Engineer: One glutamate on this target is modelled between two binder arginines, forming a salt bridge with each. The target is a coiled coil domain-containing protein from a Gammaproteobacteria bacterium, possibly just one domain of it, and the binder is a nanobody, numbered sequentially along its chain.

Target: MSNREKHEDTLQAQLDGWNTELENLKEKAKLAEINLQLEYYTLIDELKLELEQANRKLEVLKGSSDEKWEALKTDIKITWDSVEDLIKSITLP

Starting nanobody: QVQLQESGGGLVQAGGSLRLSCAASGSIGSRNRWTWYRQAPGKQREWVATMLSNGLALYASSVEGRFTLSRDNAKNTVYLQMNSLKPEDTAVYYCNLYQGGDYYWGQGTQVTVSS

Co-folded model of the target and the binder:
Amino acid sequence: MSNREKHEDTLQAQLDGWNTELENLKEKAKLAEINLQLEYYTLIDELKLELEQANRKLEVLKGSSDEKWEALKTDIKITWDSVEDLIKSITLP
Amino acid sequence: QVQLQESGGGLVQAGGSLRLSCAASGSIGSRNRWTWYRQAPGKQREWVATMLSNGLALYASSVEGRFTLSRDNAKNTVYLQMNSLKPEDTAVYYCNLYQGGDYYWGQGTQVTVSS
């Protein structure tokens, strides 16, 4: 497996884990007190949209020429760091 | 398209307060996320606080209870009120705006808290 393929697999595994976190958050929202549900759904909507962007960027990266790959890898890191920061910010019970 | 300018940093004694501002020039969409980060010398950038477009504010545990986000939509500006400052809060503070799939960064403002 090439270094490029290993990196892409790592990004895919992170994305898959984040989609699992989104589903966990949706389940917590269903069980939450009414007072907290707006906060849950606000976070769910925010995470969903950024994960959709993350998925599109990963597909573009995977389909890119070797010449473009390094620049796309730098761009995608911005989104990966942002999603990780958003997930860390979630402190709801 | 959008440019961010942080201000309000400076030197303050431990236990003091500062208010940081991040003003945007250009168009701010209805779906936006404002984030403060900080970076101390020799350390990785650290998330501090985030404001979602509906006004929900989220804080890192290290600053919760001491820092407060607010915004003035008429001025396209977010504020970080920093109270009970500690030497550990010393860093360059950066503002980030996420909207329309794009990330915008300011140049940063220095906060120095002396013991």

Analyst: That glutamate is the target's E46, and the arginines are R31 and R33 in the nanobody's CDR1. The site is helical and largely acidic, with E39, D45, E50 and D85 as well. Every structure and binding effect here, however believable, is computed rather than measured.

Engineer: The starting design is our baseline. In CDR3, Y98 lies against the target's E50 and Q53, hydrogen bonding to Q53. Y103 bonds to E50 and T79 and rests on I78, T79 and S82. What does Y98L/Y103P do?

Analyst: Predicted affinity falls sharply, and the model cannot place the nanobody reliably. Neither new side chain can hydrogen bond, and proline may distort the loop, but this round cannot apportion the blame.

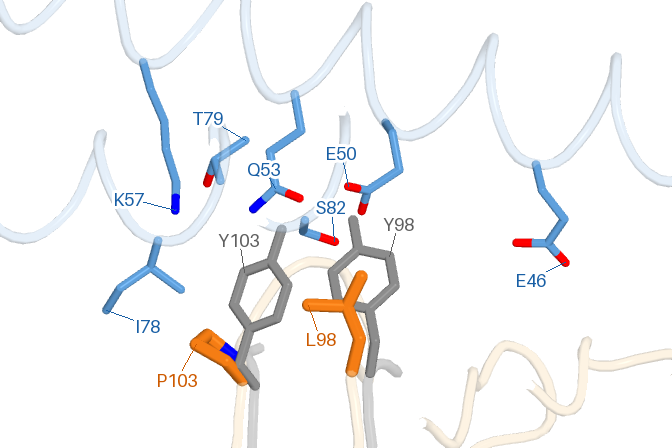
Y98L/Y103P near target E50, Q53, I78 and T79, with old side chains gray, new ones orange and target residues blue. Only one of the repeated predictions is pictured each time, with dashes for its possible hydrogen bonds; the discussion ignores those that don't recur across predictions.

Engineer: In CDR2, L56 touches the target's E39 and T42, and L58 touches S89. What about L56A/L58W?

Analyst: The pair is strongly disfavored by the calculation. A56 keeps no lasting contact, and W58 meets the target's L43 instead of S89. Binder R31 gains a salt bridge to D45, but shrinking one leucine while enlarging the other probably spoils the fit.

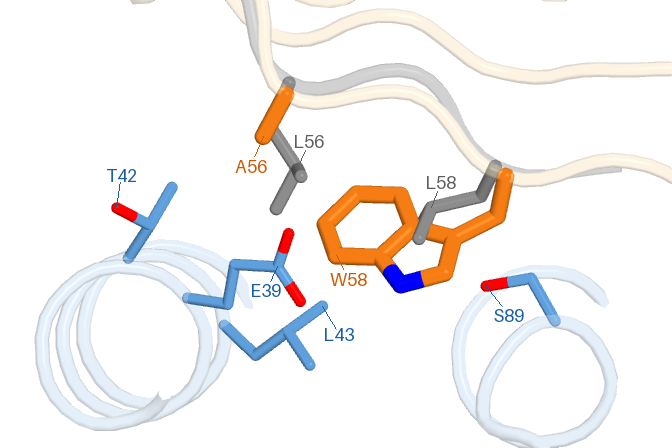
L56A/L58W with target E39, T42, L43 and S89.

Engineer: Next is L52I/Y98R. CDR2's L52 sits against the target's T42 and E46, and Y98 has its contacts with E50 and Q53.

Analyst: This is a better predicted binder, and it becomes the baseline. I52 touches the same two residues, and binder L56 now also reaches L43. R98 keeps the hydrogen bond to Q53 and adds a salt bridge with E50. A positive charge plausibly suits this acidic patch, though the two changes arrive together and neither can claim the gain alone.

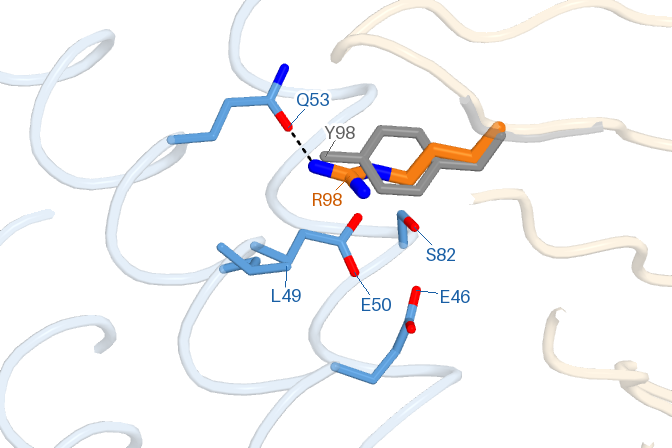
Y98R with target E46, L49, E50, Q53 and S82.

Engineer: What if L58, which touches the target's S89, changes by itself, as L58F?

Analyst: The design is far less likely to bind, by the model. F58 contacts both L43 and S89, but binder R33 stops nestling against E46, and L56 loses T42. The ring may gain its extra contact by nudging the rest of the interface out of position.

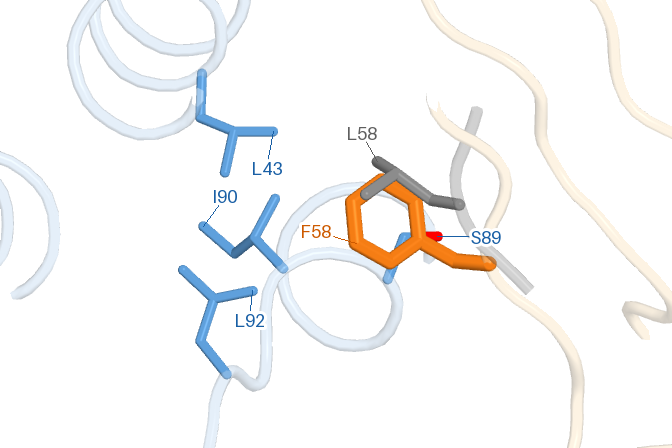
L58F with target L43, S89, I90 and L92.

Engineer: In this baseline, CDR1's R31 forms a salt bridge with the target's D45 and lies along L49. How does R31K fare?

Analyst: It is expected to reduce affinity greatly, and no dependable binding geometry emerges. Lysine keeps the charge, so the likely loss is arginine's reach and its flat guanidinium group, which can offer a carboxylate two hydrogen bonds at once.

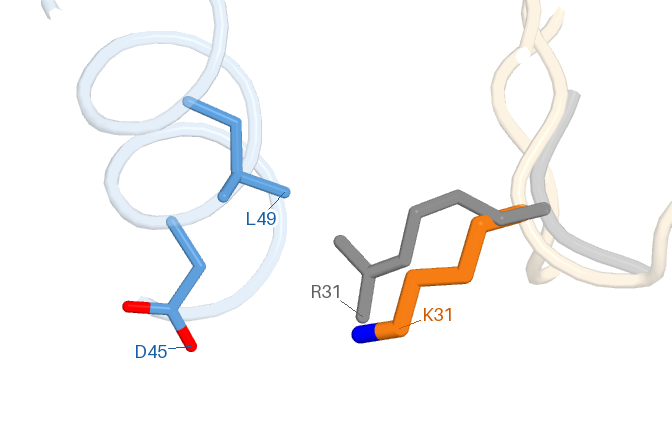
R31K with target D45 and L49.

Engineer: Binder R98 pairs with E50 and hydrogen bonds to Q53. And with R98Q?

Analyst: Predicted affinity drops steeply, and the placement becomes uncertain. Glutamine can hydrogen bond, but it is shorter and neutral, so it probably cannot serve both target residues.

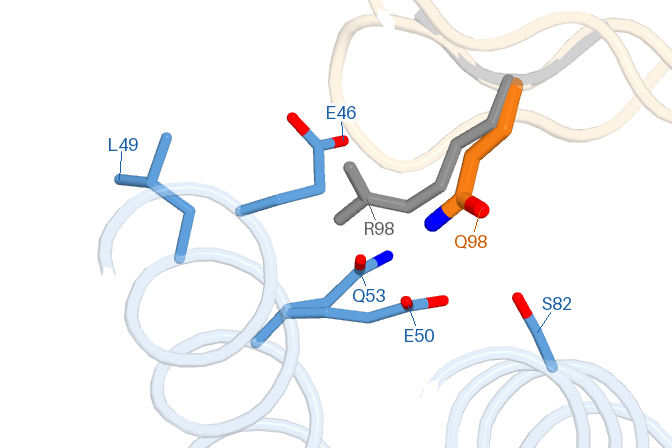
R98Q overlaid on the baseline pose, with target E46, E50 and Q53.

Engineer: CDR2's N54 touches the target's T42 and hydrogen bonds to it, while L58 meets S89. What comes of N54S/L58F?

Analyst: A much poorer predicted binder, with no settled pose. Serine might be too short to reach T42, but L58F alone is already heavily disfavored, so we learn little about position 54.

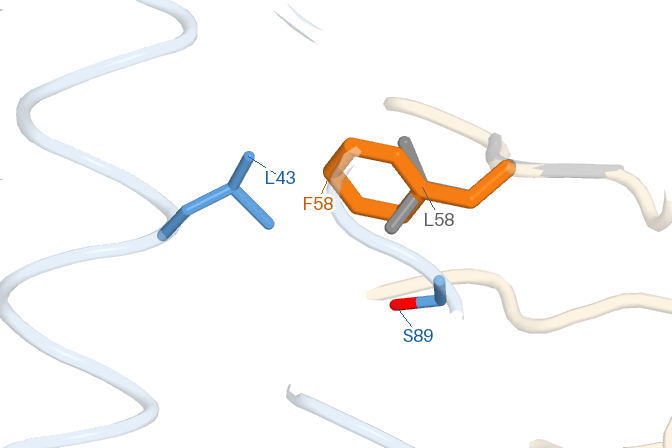
L58F overlaid on the baseline pose, with target L43 and S89.

Engineer: Then L58H/G101R. L58 has its S89 contact, and G101 in CDR3 hydrogen bonds through its backbone to the target's Q53.

Analyst: The calculation strongly disfavors it and finds no convincing arrangement. Histidine puts another ring at 58, and arginine could bring positive charge near the target's R56. Either or both may be responsible.

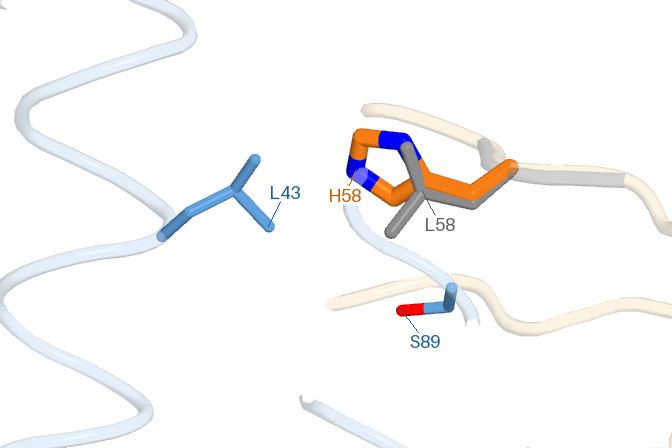
L58H overlaid on the baseline pose, with target L43 and S89.

Engineer: Binder L56 now spans the target's E39, T42 and L43. What happens with L56T?

Analyst: Binding becomes far less likely, by the model, and the nanobody has no well-defined position. Threonine is shorter and more polar, so it presumably covers less of the nonpolar surface those three residues present.

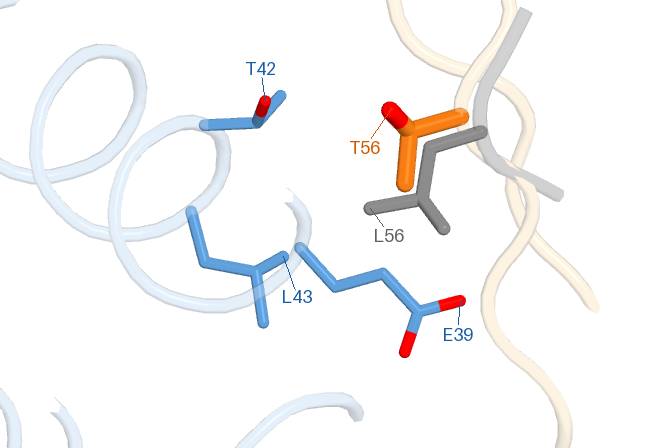
L56T with target E39, T42 and L43.

Engineer: And L56F, replacing that same leucine over E39, T42 and L43?

Analyst: Predicted affinity again falls a long way. F56 keeps E39 and L43 but loses T42, while binder I52 picks up L43. Together with the threonine result, this suggests that leucine's size and shape matter as well as its hydrophobicity.

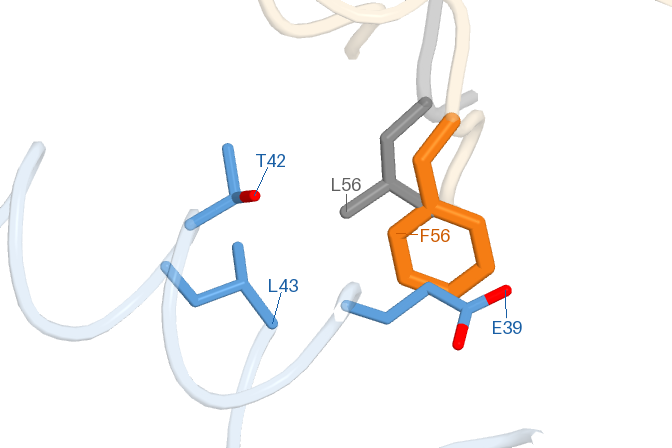
L56F with target E39, T42 and L43.

Engineer: I52L/R98N restores the original leucine where I52 touches T42 and E46, and replaces the arginine linking E50 and Q53. How does it compare?

Analyst: It is a far poorer predicted binder, and its pose is unreliable. Leucine at 52 makes those same contacts in the starting design, so I suspect the short, uncharged asparagine, though this round does not isolate it.

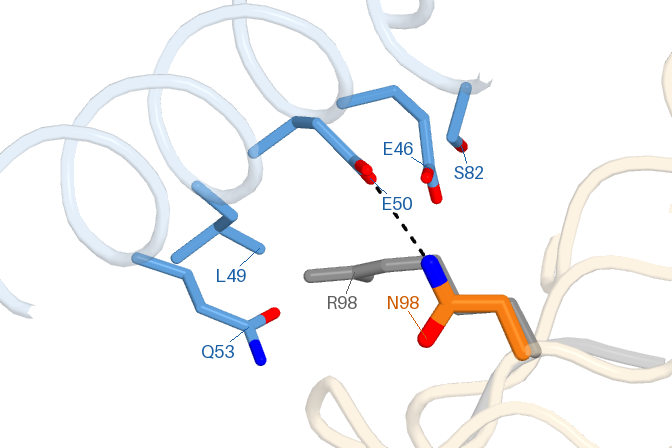
R98N with target E46, L49, E50, Q53 and S82.

Engineer: What about R98L, at that same link to the target's E50 and Q53?

Analyst: A large loss of affinity is expected, with no trustworthy pose. Leucine offers neither a salt bridge nor a side-chain hydrogen bond. Arginine and the original tyrosine both extend far and end in a polar group, which may be what this position needs.

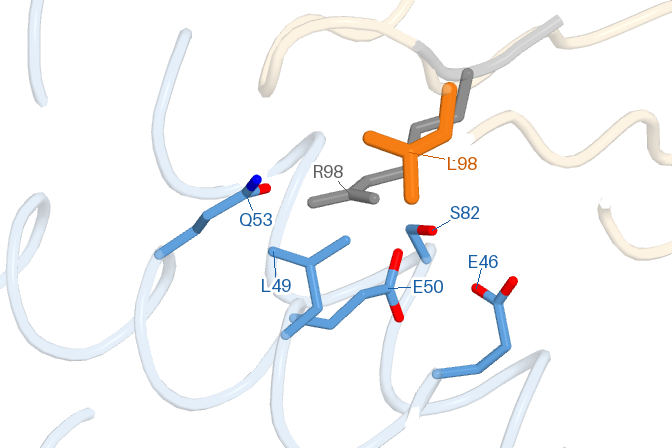
R98L with target E46, L49, E50, Q53 and S82.

Engineer: G101 touches the target only through its backbone bond to Q53. What does G101E do?

Analyst: Predicted affinity rises, and this design becomes the baseline. E101 keeps the backbone bond, settles against Q53 and forms a salt bridge with the target's R56. The site is acidic overall, but this edge carries positive charge, which probably explains why a glutamate suits it.

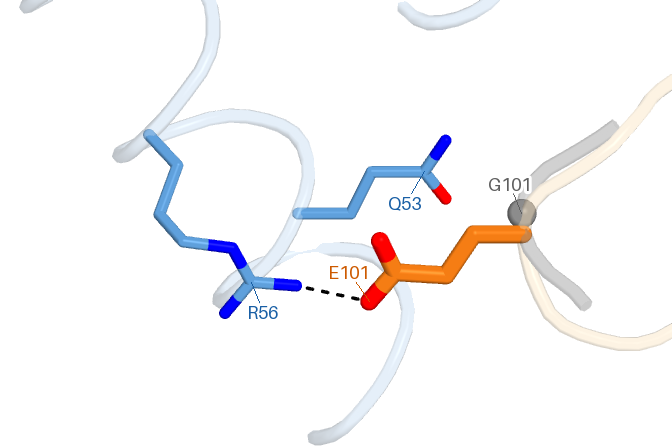
G101E with target Q53 and R56.

Engineer: Binder R33 forms salt bridges with E46 and E50, hydrogen bonds to S82 and lies against E46 and L86. L58 still meets S89. What is the prediction for R33E/L58F?

Analyst: It is heavily disfavored by the calculation, which yields no clear binding mode. A glutamate facing two target glutamates should be repelled. Still, L58F is costly by itself in the earlier baseline, so the effect of R33E cannot be separated out.

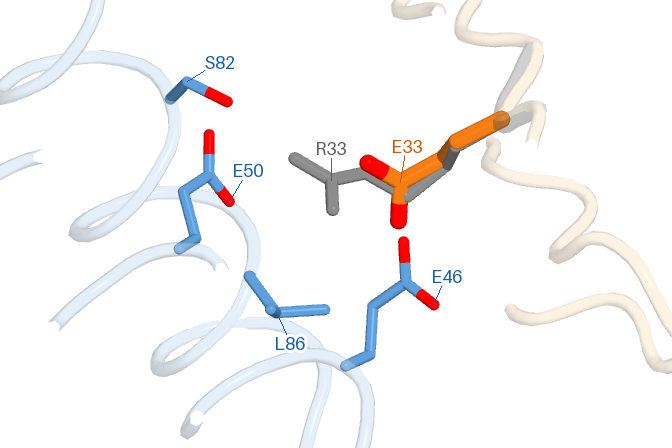
R33E overlaid on the baseline pose, with target E46, E50, S82 and L86.

Engineer: Binder Y103 now hydrogen bonds to E50, Q53 and T79, and rests on I78, T79 and S82. How about Y103N?

Analyst: The model makes this much less likely to bind and cannot settle on a placement. Asparagine is polar, but it likely lacks both the surface to cover I78 and the length to reach tyrosine's hydrogen-bond partners.

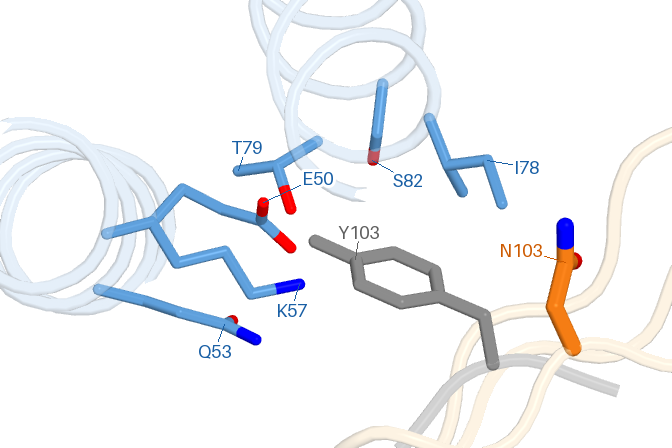
Y103N with target E50, Q53, K57, I78, T79 and S82.

Engineer: R33Y/N54Y changes the arginine that engages the target's E46, E50, S82 and L86, along with the asparagine bonded to T42. What follows?

Analyst: Predicted affinity plunges, and the geometry of the complex is left in doubt. Tyrosine cannot form R33's salt bridges, and a ring at 54 may crowd T42. Their separate contributions are unknown.

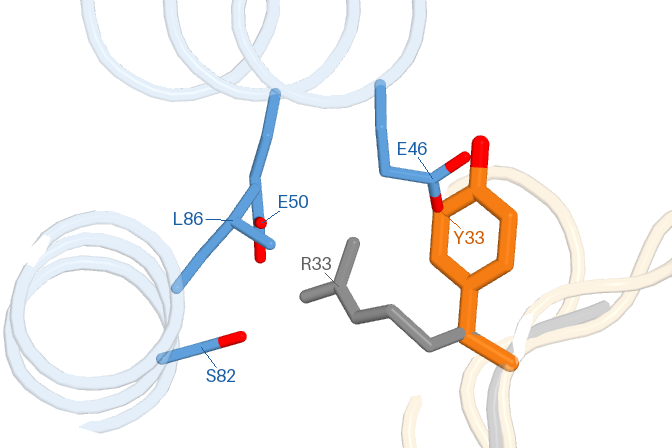
R33Y overlaid on the baseline pose, with target E46, E50, S82 and L86.

Engineer: Y103H swaps one ring for another where tyrosine contacts E50, Q53, I78, T79 and S82. What is the result?

Analyst: It is expected to reduce affinity substantially. H103 retains only the contact with I78, and the hydrogen bonds disappear. A ring alone seems insufficient, probably because tyrosine's length puts its hydroxyl within reach of the target's polar groups.

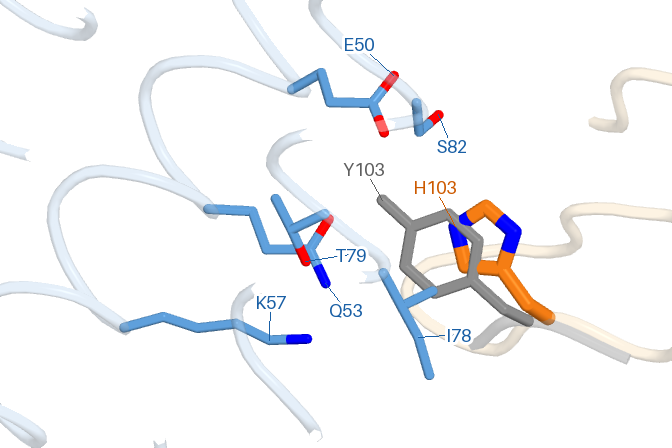
Y103H with target E50, Q53, K57, I78, T79 and S82.

Engineer: And R98N on its own, replacing the arginine that holds the target's E50 and Q53?

Analyst: That is a far poorer predicted binder. N98 only grazes E50, with no salt bridge and no bond to Q53, as one would expect of a side chain that is too short. It could account for the I52L/R98N result without any contribution from position 52.

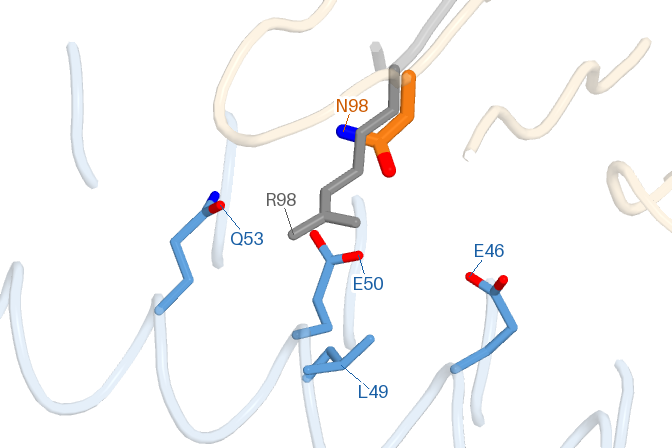
R98N with target E46, L49, E50 and Q53.

Engineer: What does L58N do to the leucine's contact with the target's S89?

Analyst: Predicted affinity falls, though less severely than with L58F. N58 stays against S89 and hydrogen bonds to its backbone. Elsewhere, binder S53 gains a bond to E46 and I52 reaches L43, but R33 no longer lies snugly on E46, and L56 loses T42. Those two losses also occur with L58F, hinting that leucine helps keep its neighbors seated.

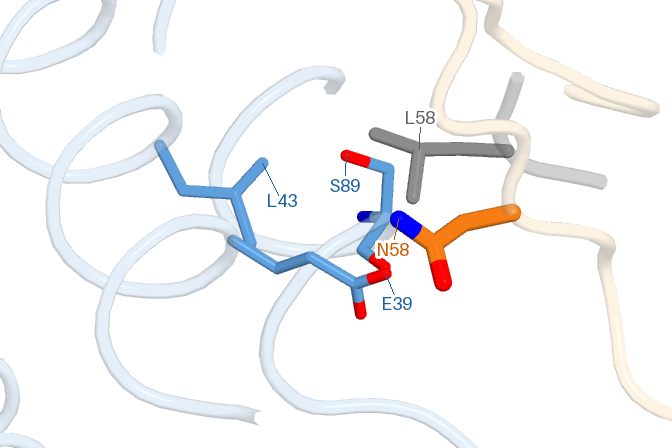
L58N with target E39, L43 and S89.

Engineer: Which design comes out best overall?

Analyst: The one carrying L52I/Y98R/G101E. It is a far better predicted binder than the start, and its interface is modelled with confidence.

Final nanobody: QVQLQESGGGLVQAGGSLRLSCAASGSIGSRNRWTWYRQAPGKQREWVATMISNGLALYASSVEGRFTLSRDNAKNTVYLQMNSLKPEDTAVYYCNLRQGEDYYWGQGTQVTVSS

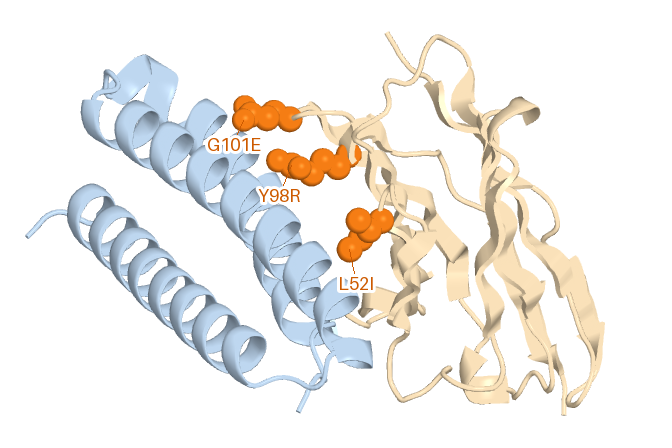
The whole final complex, with the target pale blue, the binder pale orange and the side chains that differ from the start as orange spheres.

Engineer: So what does this target want from a binder?

Analyst: The predictions favor arginines over its acidic center: binder R31 against D45 and E46, R33 against E46 and E50, and R98 against E50 and Q53. The evidence is direct at 31 and 98, while R33 is only ever changed alongside another residue. At the edge, they favor a glutamate at 101 to meet the target's R56. They also favor tyrosine at 103, covering I78, T79 and S82 while hydrogen bonding to E50, Q53 and T79.

In CDR2, the calculations prefer medium-sized aliphatic side chains: L56 over E39, T42 and L43, L58 beside S89, and I52 against T42 and E46, although isoleucine's own benefit is not isolated. Binder N54 bonds to T42, and framework Y37 and W47 meet D85, with W47 also touching S89, but none of these is tested alone.

The predictions argue against lysine at 31, shorter neutral residues at 98, smaller replacements for Y103, and either rings or small polar side chains at 56 and 58. An added contact is favored here when the existing ones stay in place.